User: The target is a LEA-2 subgroup domain-containing late embryogenesis abundant protein from Physalacriaceae, possibly one domain of it: MLFGSLFLSLVALVSGTQTSSTGEPVVDLSIGPISNITVDISLKSLINNLVDVSFTVTNFIPAELTLDRIVTSAGVNNTVYASLDHNFTQPLVIPFFGHENTGIIQNVALTQGALASLEIVPLKYLDVFNTTMYLRWGTVSGANGIPWNHTVTQSDVSTTYKLALGKEDAP

The starting minibinder has 82 residues: NEEVIFDEDGGYFEAELNKDKETLEKIIKFLRKLLKKMENEDEEEDEEYDEYLQEIMEEYGGPRLRRVLRQAIKKFERMLNQ

Folding the sequences together gives this model.
Amino acid sequence: MLFGSLFLSLVALVSGTQTSSTGEPVVDLSIGPISNITVDISLKSLINNLVDVSFTVTNFIPAELTLDRIVTSAGVNNTVYASLDHNFTQPLVIPFFGHENTGIIQNVALTQGALASLEIVPLKYLDVFNTTMYLRWGTVSGANGIPWNHTVTQSDVSTTYKLALGKEDAP
Amino acid sequence: NEEVIFDEDGGYFEAELNKDKETLEKIIKFLRKLLKKMENEDEEEDEEYDEYLQEIMEEYGGPRLRRVLRQAIKKFERMLNQ
Repeated sequence: MLFGSLFLSLVALVSGTQTSSTGEPVVDLSIGPISNITVDISLKSLINNLVDVSFTVTNFIPAELTLDRIVTSAGVNNTVYASLDHNFTQPLVIPFFGHENTGIIQNVALTQGALASLEIVPLKYLDVFNTTMYLRWGTVSGANGIPWNHTVTQSDVSTTYKLALGKEDAP
Repeated sequence: NEEVIFDEDGGYFEAELNKDKETLEKIIKFLRKLLKKMENEDEEEDEEYDEYLQEIMEEYGGPRLRRVLRQAIKKFERMLNQ
């Protein structure tokens, strides 16, 4: 009896994603755990192609989740514009059926370059490709829990781009 | 109803970036003002911002920064004229 299979099925139903033997992305909806992406572009970003990013992670299962690491890529029309491999020094604790913001994740690489990336800004969305969330489920205030890696593909995730060309406070 | 913060005196600009023509025009205006400031040096009061800009120019090179700003302006102008 696979307890993990029951969990995956429950998560799929709640998120609107269906588990399928032939195609996990058969129903690829904008609804999923990742939402409200914010990209902060600075003057330095235009040269070094590094931006600051934040987003919200939603927990659709009936247990506390704690996010330890996320590996993701995002873009438009199957072209990757940003990639990220982030370890949370303070793991992100997401309550039962709740949500949490990641806070600012610094120095995210723009794989096409900052200048090229300006062209997708007006779209106000990103597709999230090949995202792996390294989670623990059943944690208590972020402690203990059982490791669980969750892979996500989402389309049309709302994205806000902020341009700050003056001095930034905290790098 | 995006808010655009523009500080013409301090060389500070912050905006939610979108396809709105007014926002694009303000971005272009600020970038051109920044380029002109880099060419003159007849400034100036905001020494903290000048140090920030100087630090970037020392790390990456003034000519490279100016080239990148011109390229950014060109891209925003292209977006504005669509």

What is the site like?

Advisor: The binder's second strand pairs with target strand residues Y161 to L165, followed by the target's G166 to D169 loop. Binder helices cover two helical patches on the target, L43 to N48 and L115 to P122. All structures and binding changes here are computed, not measured.

User: Estimate whether E14S with A72M improves, impairs or maintains binding.

Advisor: It likely impairs predicted binding. Position 14 only grazes the target either way. M72, in the third helix, reaches target L46, L115 and L118, where alanine hardly touched L115, but binder V68 loses target I47. Added bulk may displace a neighbor.

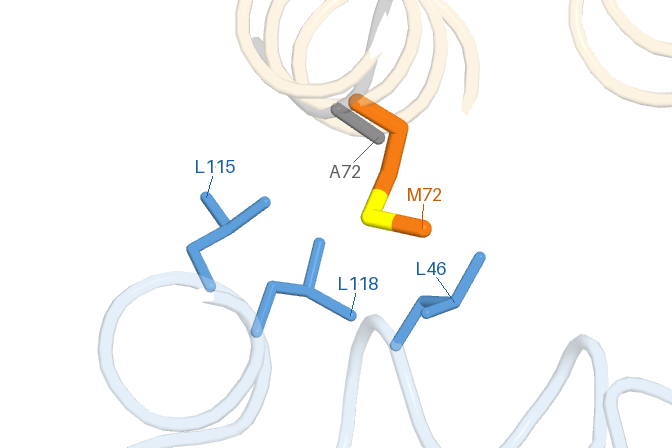
A72M beside target L46, L115 and L118, with the old side chain gray, the new one orange and target residues blue. In every panel, a dashed line is a polar contact in that particular model; the discussion ignores those that don't recur across predictions.

User: Is F13L with F30M a gain or a loss?

Advisor: Seemingly a wash in the predictions. Strand position 13 and first-helix position 30 still pack against target L165, and 13 keeps its backbone hydrogen bond there. Neither appears to need a ring.

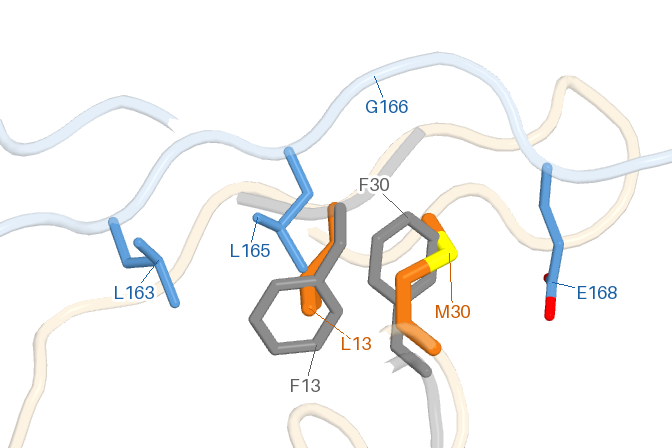
F13L and F30M near target L163, L165, G166 and E168.

User: If the incumbent, the best design so far, acquires Y12K, V68W and A72Y, which way does binding move?

Advisor: Sharply downward, the model predicts. Y12 lay against target G166, V68 against L46 and I47, and A72 near L115. This candidate has no reliable pose, so crowding by two large rings is only a guess.

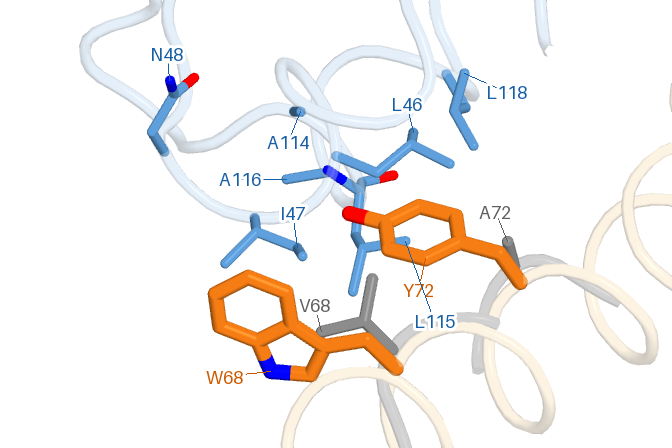
A72Y and V68W, overlaid on the earlier pose, near target L46, I47 and L115.

User: Is binding gained or reduced with Y49E, Y52W and F76Y?

Advisor: Reduced, by prediction. In the second helix, E49 gives up target G166, while W52 retains G166 and K167. In the third, Y76 keeps target L118 but loses L163, perhaps because a hydroxyl suits that greasy spot poorly. Binder F13 also loses its packing on target L165, and binder Y60 loses N48.

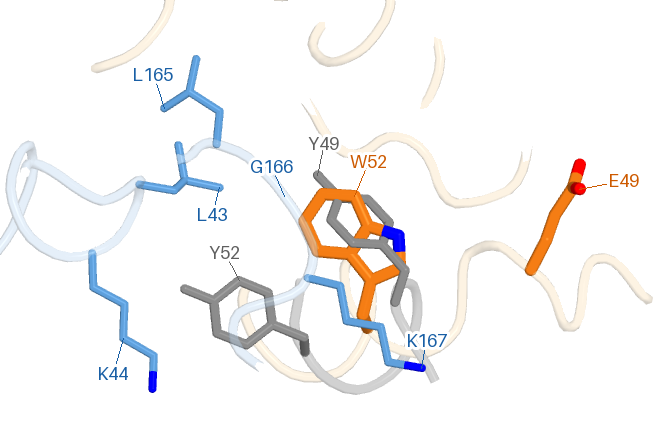
Y52W and Y49E near target L165, G166 and K167.

User: True or false: G11H, K19Y and F76V together change binding very little.

Advisor: False; predicted binding deteriorates. H11 remains peripheral, and loop residue Y19 adds target L123 to lysine's P122 contact. V76, however, loses both target L118 and L163, plausibly being too short to reach them.

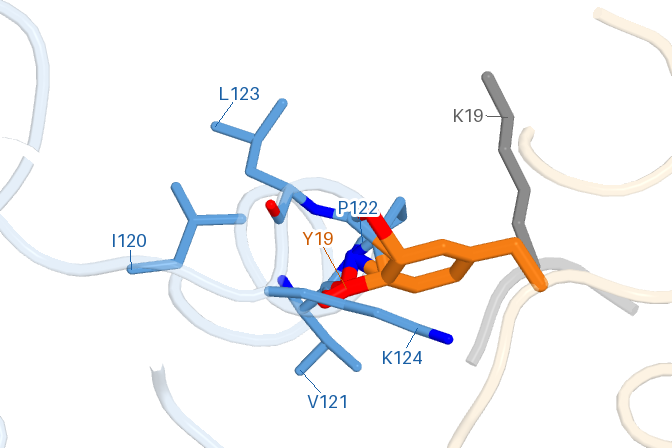
K19Y beside target P122 and L123.

User: What is your estimate for F13Y with I56P?

Advisor: It likely impairs modelled binding severely. Y13 keeps phenylalanine's contacts, but P56 loses isoleucine's hold on target L43, and binder Y52 leaves target G166 and K167. Proline lacks a backbone NH and may distort the second helix.

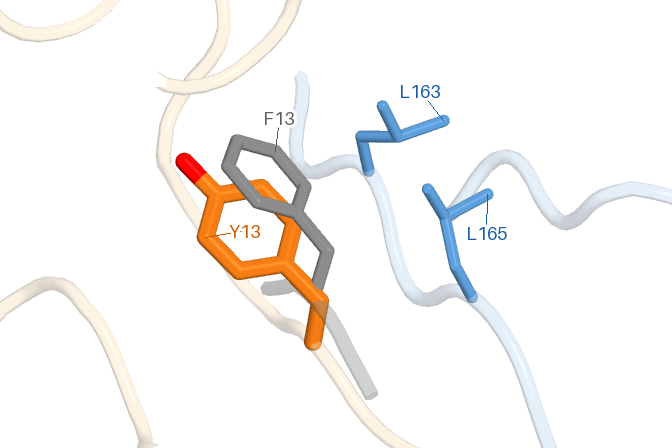
F13Y beside target L163 and L165.

User: Gain or loss for F30T with Y49D?

Advisor: Seemingly neither, as computed. T30 still meets target L165. D49 drops target G166, while binder R64 gains a hydrogen bond to target I47's backbone. The tyrosine at 49 looks dispensable.

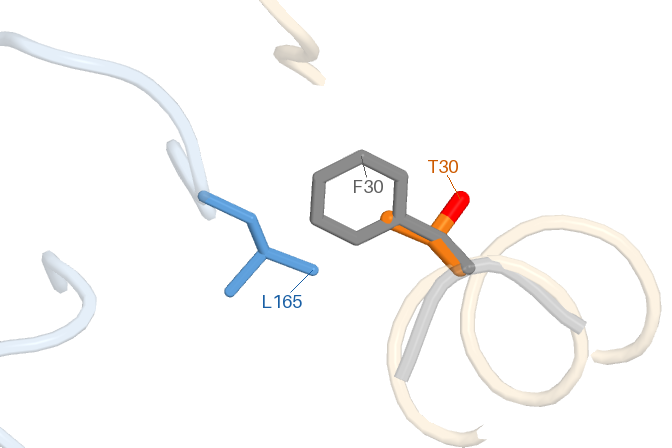
F30T beside target L165.

User: Suppose the incumbent takes K19F, Y60V and V68W. Where does binding go?

Advisor: Far downward, most likely, in the model. F19 adds target L118 and V121, and W68 adds L43, L115 and a hydrogen bond to L46's backbone. But V60 keeps only target I47, losing K44 and the N48 hydrogen bond, and binder L31, L34 and L65 lose their contacts. Bulky additions may disturb the existing fit.

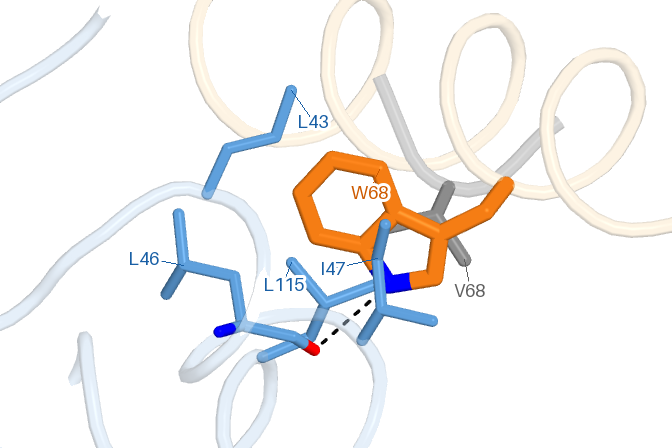
V68W among target L43, L46, I47 and L115.

User: Is binding gained or reduced with N18G and V68T?

Advisor: Gained, the prediction says, and this candidate becomes the incumbent. T68, similar in shape to valine, keeps target L46 and I47. G18 only brushes the target, though glycine could ease the binder's loop. The contacts don't explain the gain: binder L34 and K75 actually lose some packing.

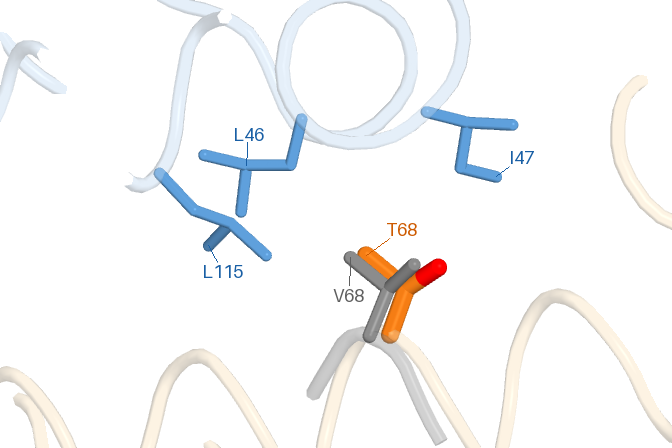
V68T near target L46, I47 and L115.

User: True or false: L17F with F30M makes little difference.

Advisor: False; computed binding deteriorates. F17 still touches target V121, Y161 and L163 but loses leucine's backbone hydrogen bond with Y161. M30 keeps target L165 and was tolerated earlier, so suspicion falls on the ring disturbing the strand pairing.

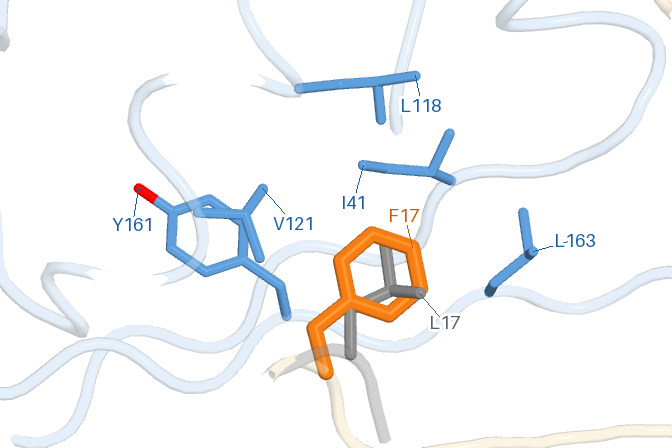
L17F among target V121, Y161 and L163.

User: Do A15L and I27V improve, impair or maintain binding?

Advisor: They likely maintain predicted binding, so the incumbent stays. L15 trades alanine's backbone bond with target L163 for packing against V121, while V27 keeps L163. A new backbone bond from binder G11 to target G166 may compensate.

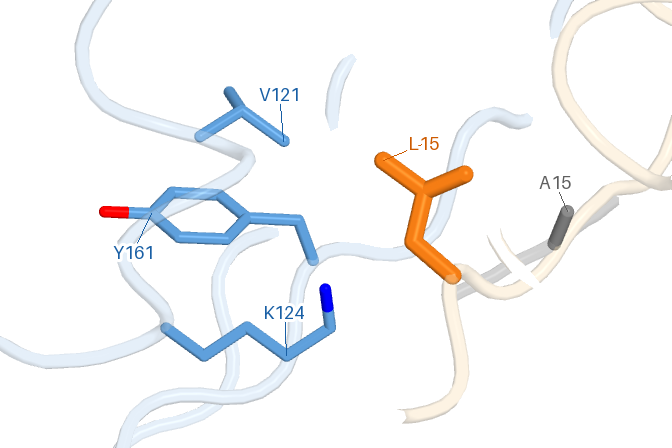
A15L near target V121, K124 and Y161, with the old binder overlaid on the new pose.

User: Is F13L with K19D a gain or a loss?

Advisor: Seemingly a gain in predicted binding, and both mutations carry forward. L13 keeps the backbone bond with target L165 but not the packing. D19 leaves target P122 and lies loosely near K124, where a negative charge may suit better than a positive one. Binder E55 also gains a salt bridge with target K44. Neither mutation is isolated.

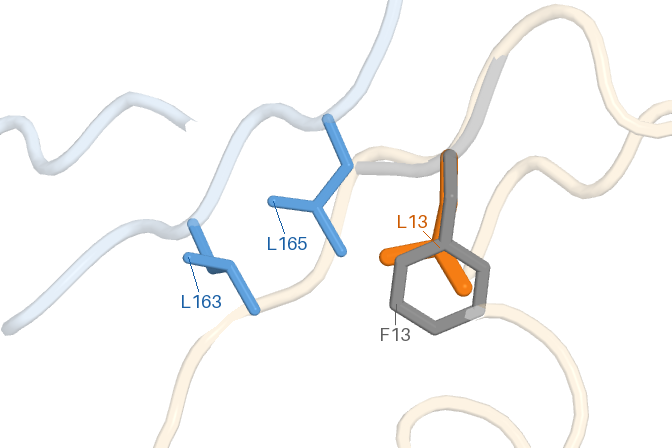
F13L beside target L163 and L165.

User: If the incumbent acquires T23V, K36R and R70K, which way does binding move?

Advisor: Upward, most likely, in the model, giving a new incumbent. None of these helical positions steadily touches the target, before or after. Yet binder Y52 gains packing on target L165 and a hydrogen bond to G166's backbone, and binder Y60 regains target K44. Any effect is presumably indirect, perhaps through how the helices settle.

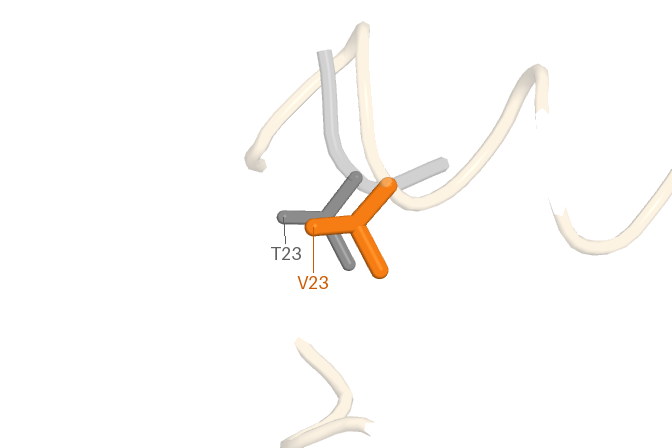
T23V, with no target residue close enough to draw.

User: Gained or reduced with E43K and Y52H?

Advisor: Reduced, by prediction. Binder loop position 43 makes no steady contact either way. Y52 touched target L43, L165, G166 and K167, whereas H52 meets only E168. The smaller, more polar ring probably cannot replace that packing or the hydrogen bond to G166.

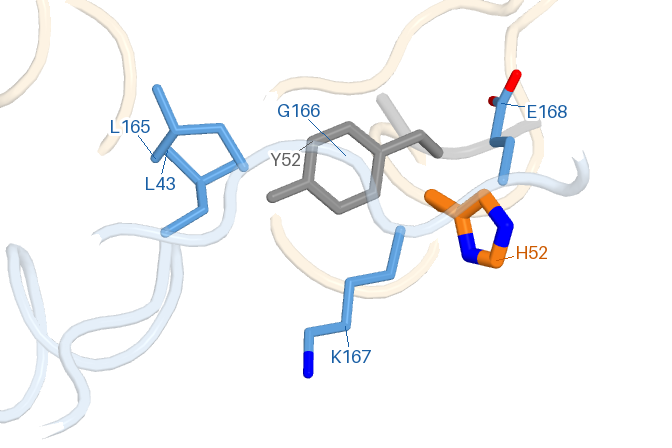
Y52H near target L43 and L165 to E168.

User: True or false: E14Y, A72F and K75V change binding very little.

Advisor: False; modelled binding deteriorates. Y14 gains packing and hydrogen bonds toward the target's tail, and F72 spreads over target L46, A114, L115 and L118. But V75 forfeits lysine's salt bridge with target E119, binder L17 loses L163, and binder Y52 loses L165. The new contacts apparently don't repay those losses.

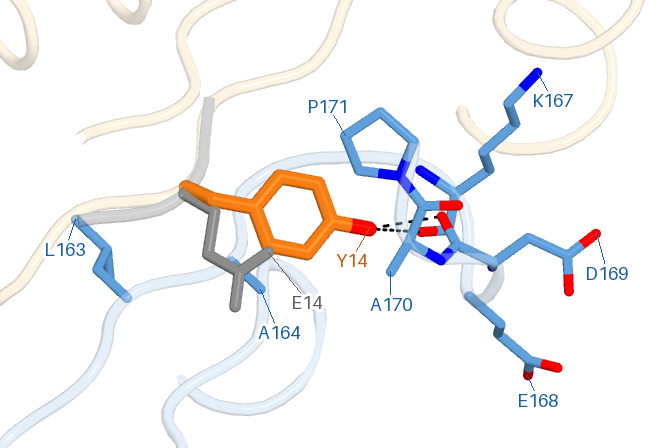
E14Y near target A164, K167, A170 and P171.

User: Which design is best overall?

Advisor: The one carrying F13L, N18G, K19D, T23V, K36R, V68T and R70K, predicted to bind far better than the start, with a confidently modelled interface: NEEVIFDEDGGYLEAELGDDKEVLEKIIKFLRKLLRKMENEDEEEDEEYDEYLQEIMEEYGGPRLRRTLKQAIKKFERMLNQ

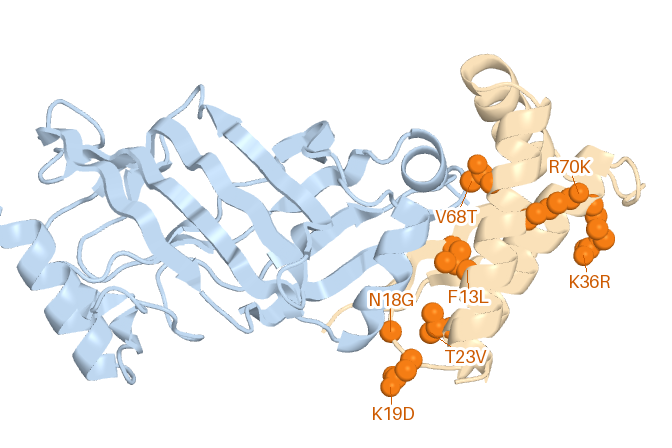
The final complex, target pale blue and binder pale orange, with changed side chains as orange spheres.

User: What does this target want from a binder?

Advisor: The predictions favor backbone pairing from binder positions 13, 15 and 17 to target L165, L163 and Y161, with leucine at 17 and some latitude at 13 and 15. Binder 27, 30 and 31 cover that strand with nonpolar side chains, though threonine is tolerated at 30.

They also favor binder Y52 against the target's G166 loop, Y60 at target N48, compact T68 against L46 and I47, and F76 against L118. Around the rim, binder E51, E55 and E59 complement target K44 and K167, while binder K75 and R78 pair with target E119.

They disfavor proline at binder 56, tryptophan at 68, larger residues at 72 and aromatics at 17 or 19. These mutations all came in combinations, so individual blame remains an inference, but extra contacts repeatedly fail to help when established ones are lost.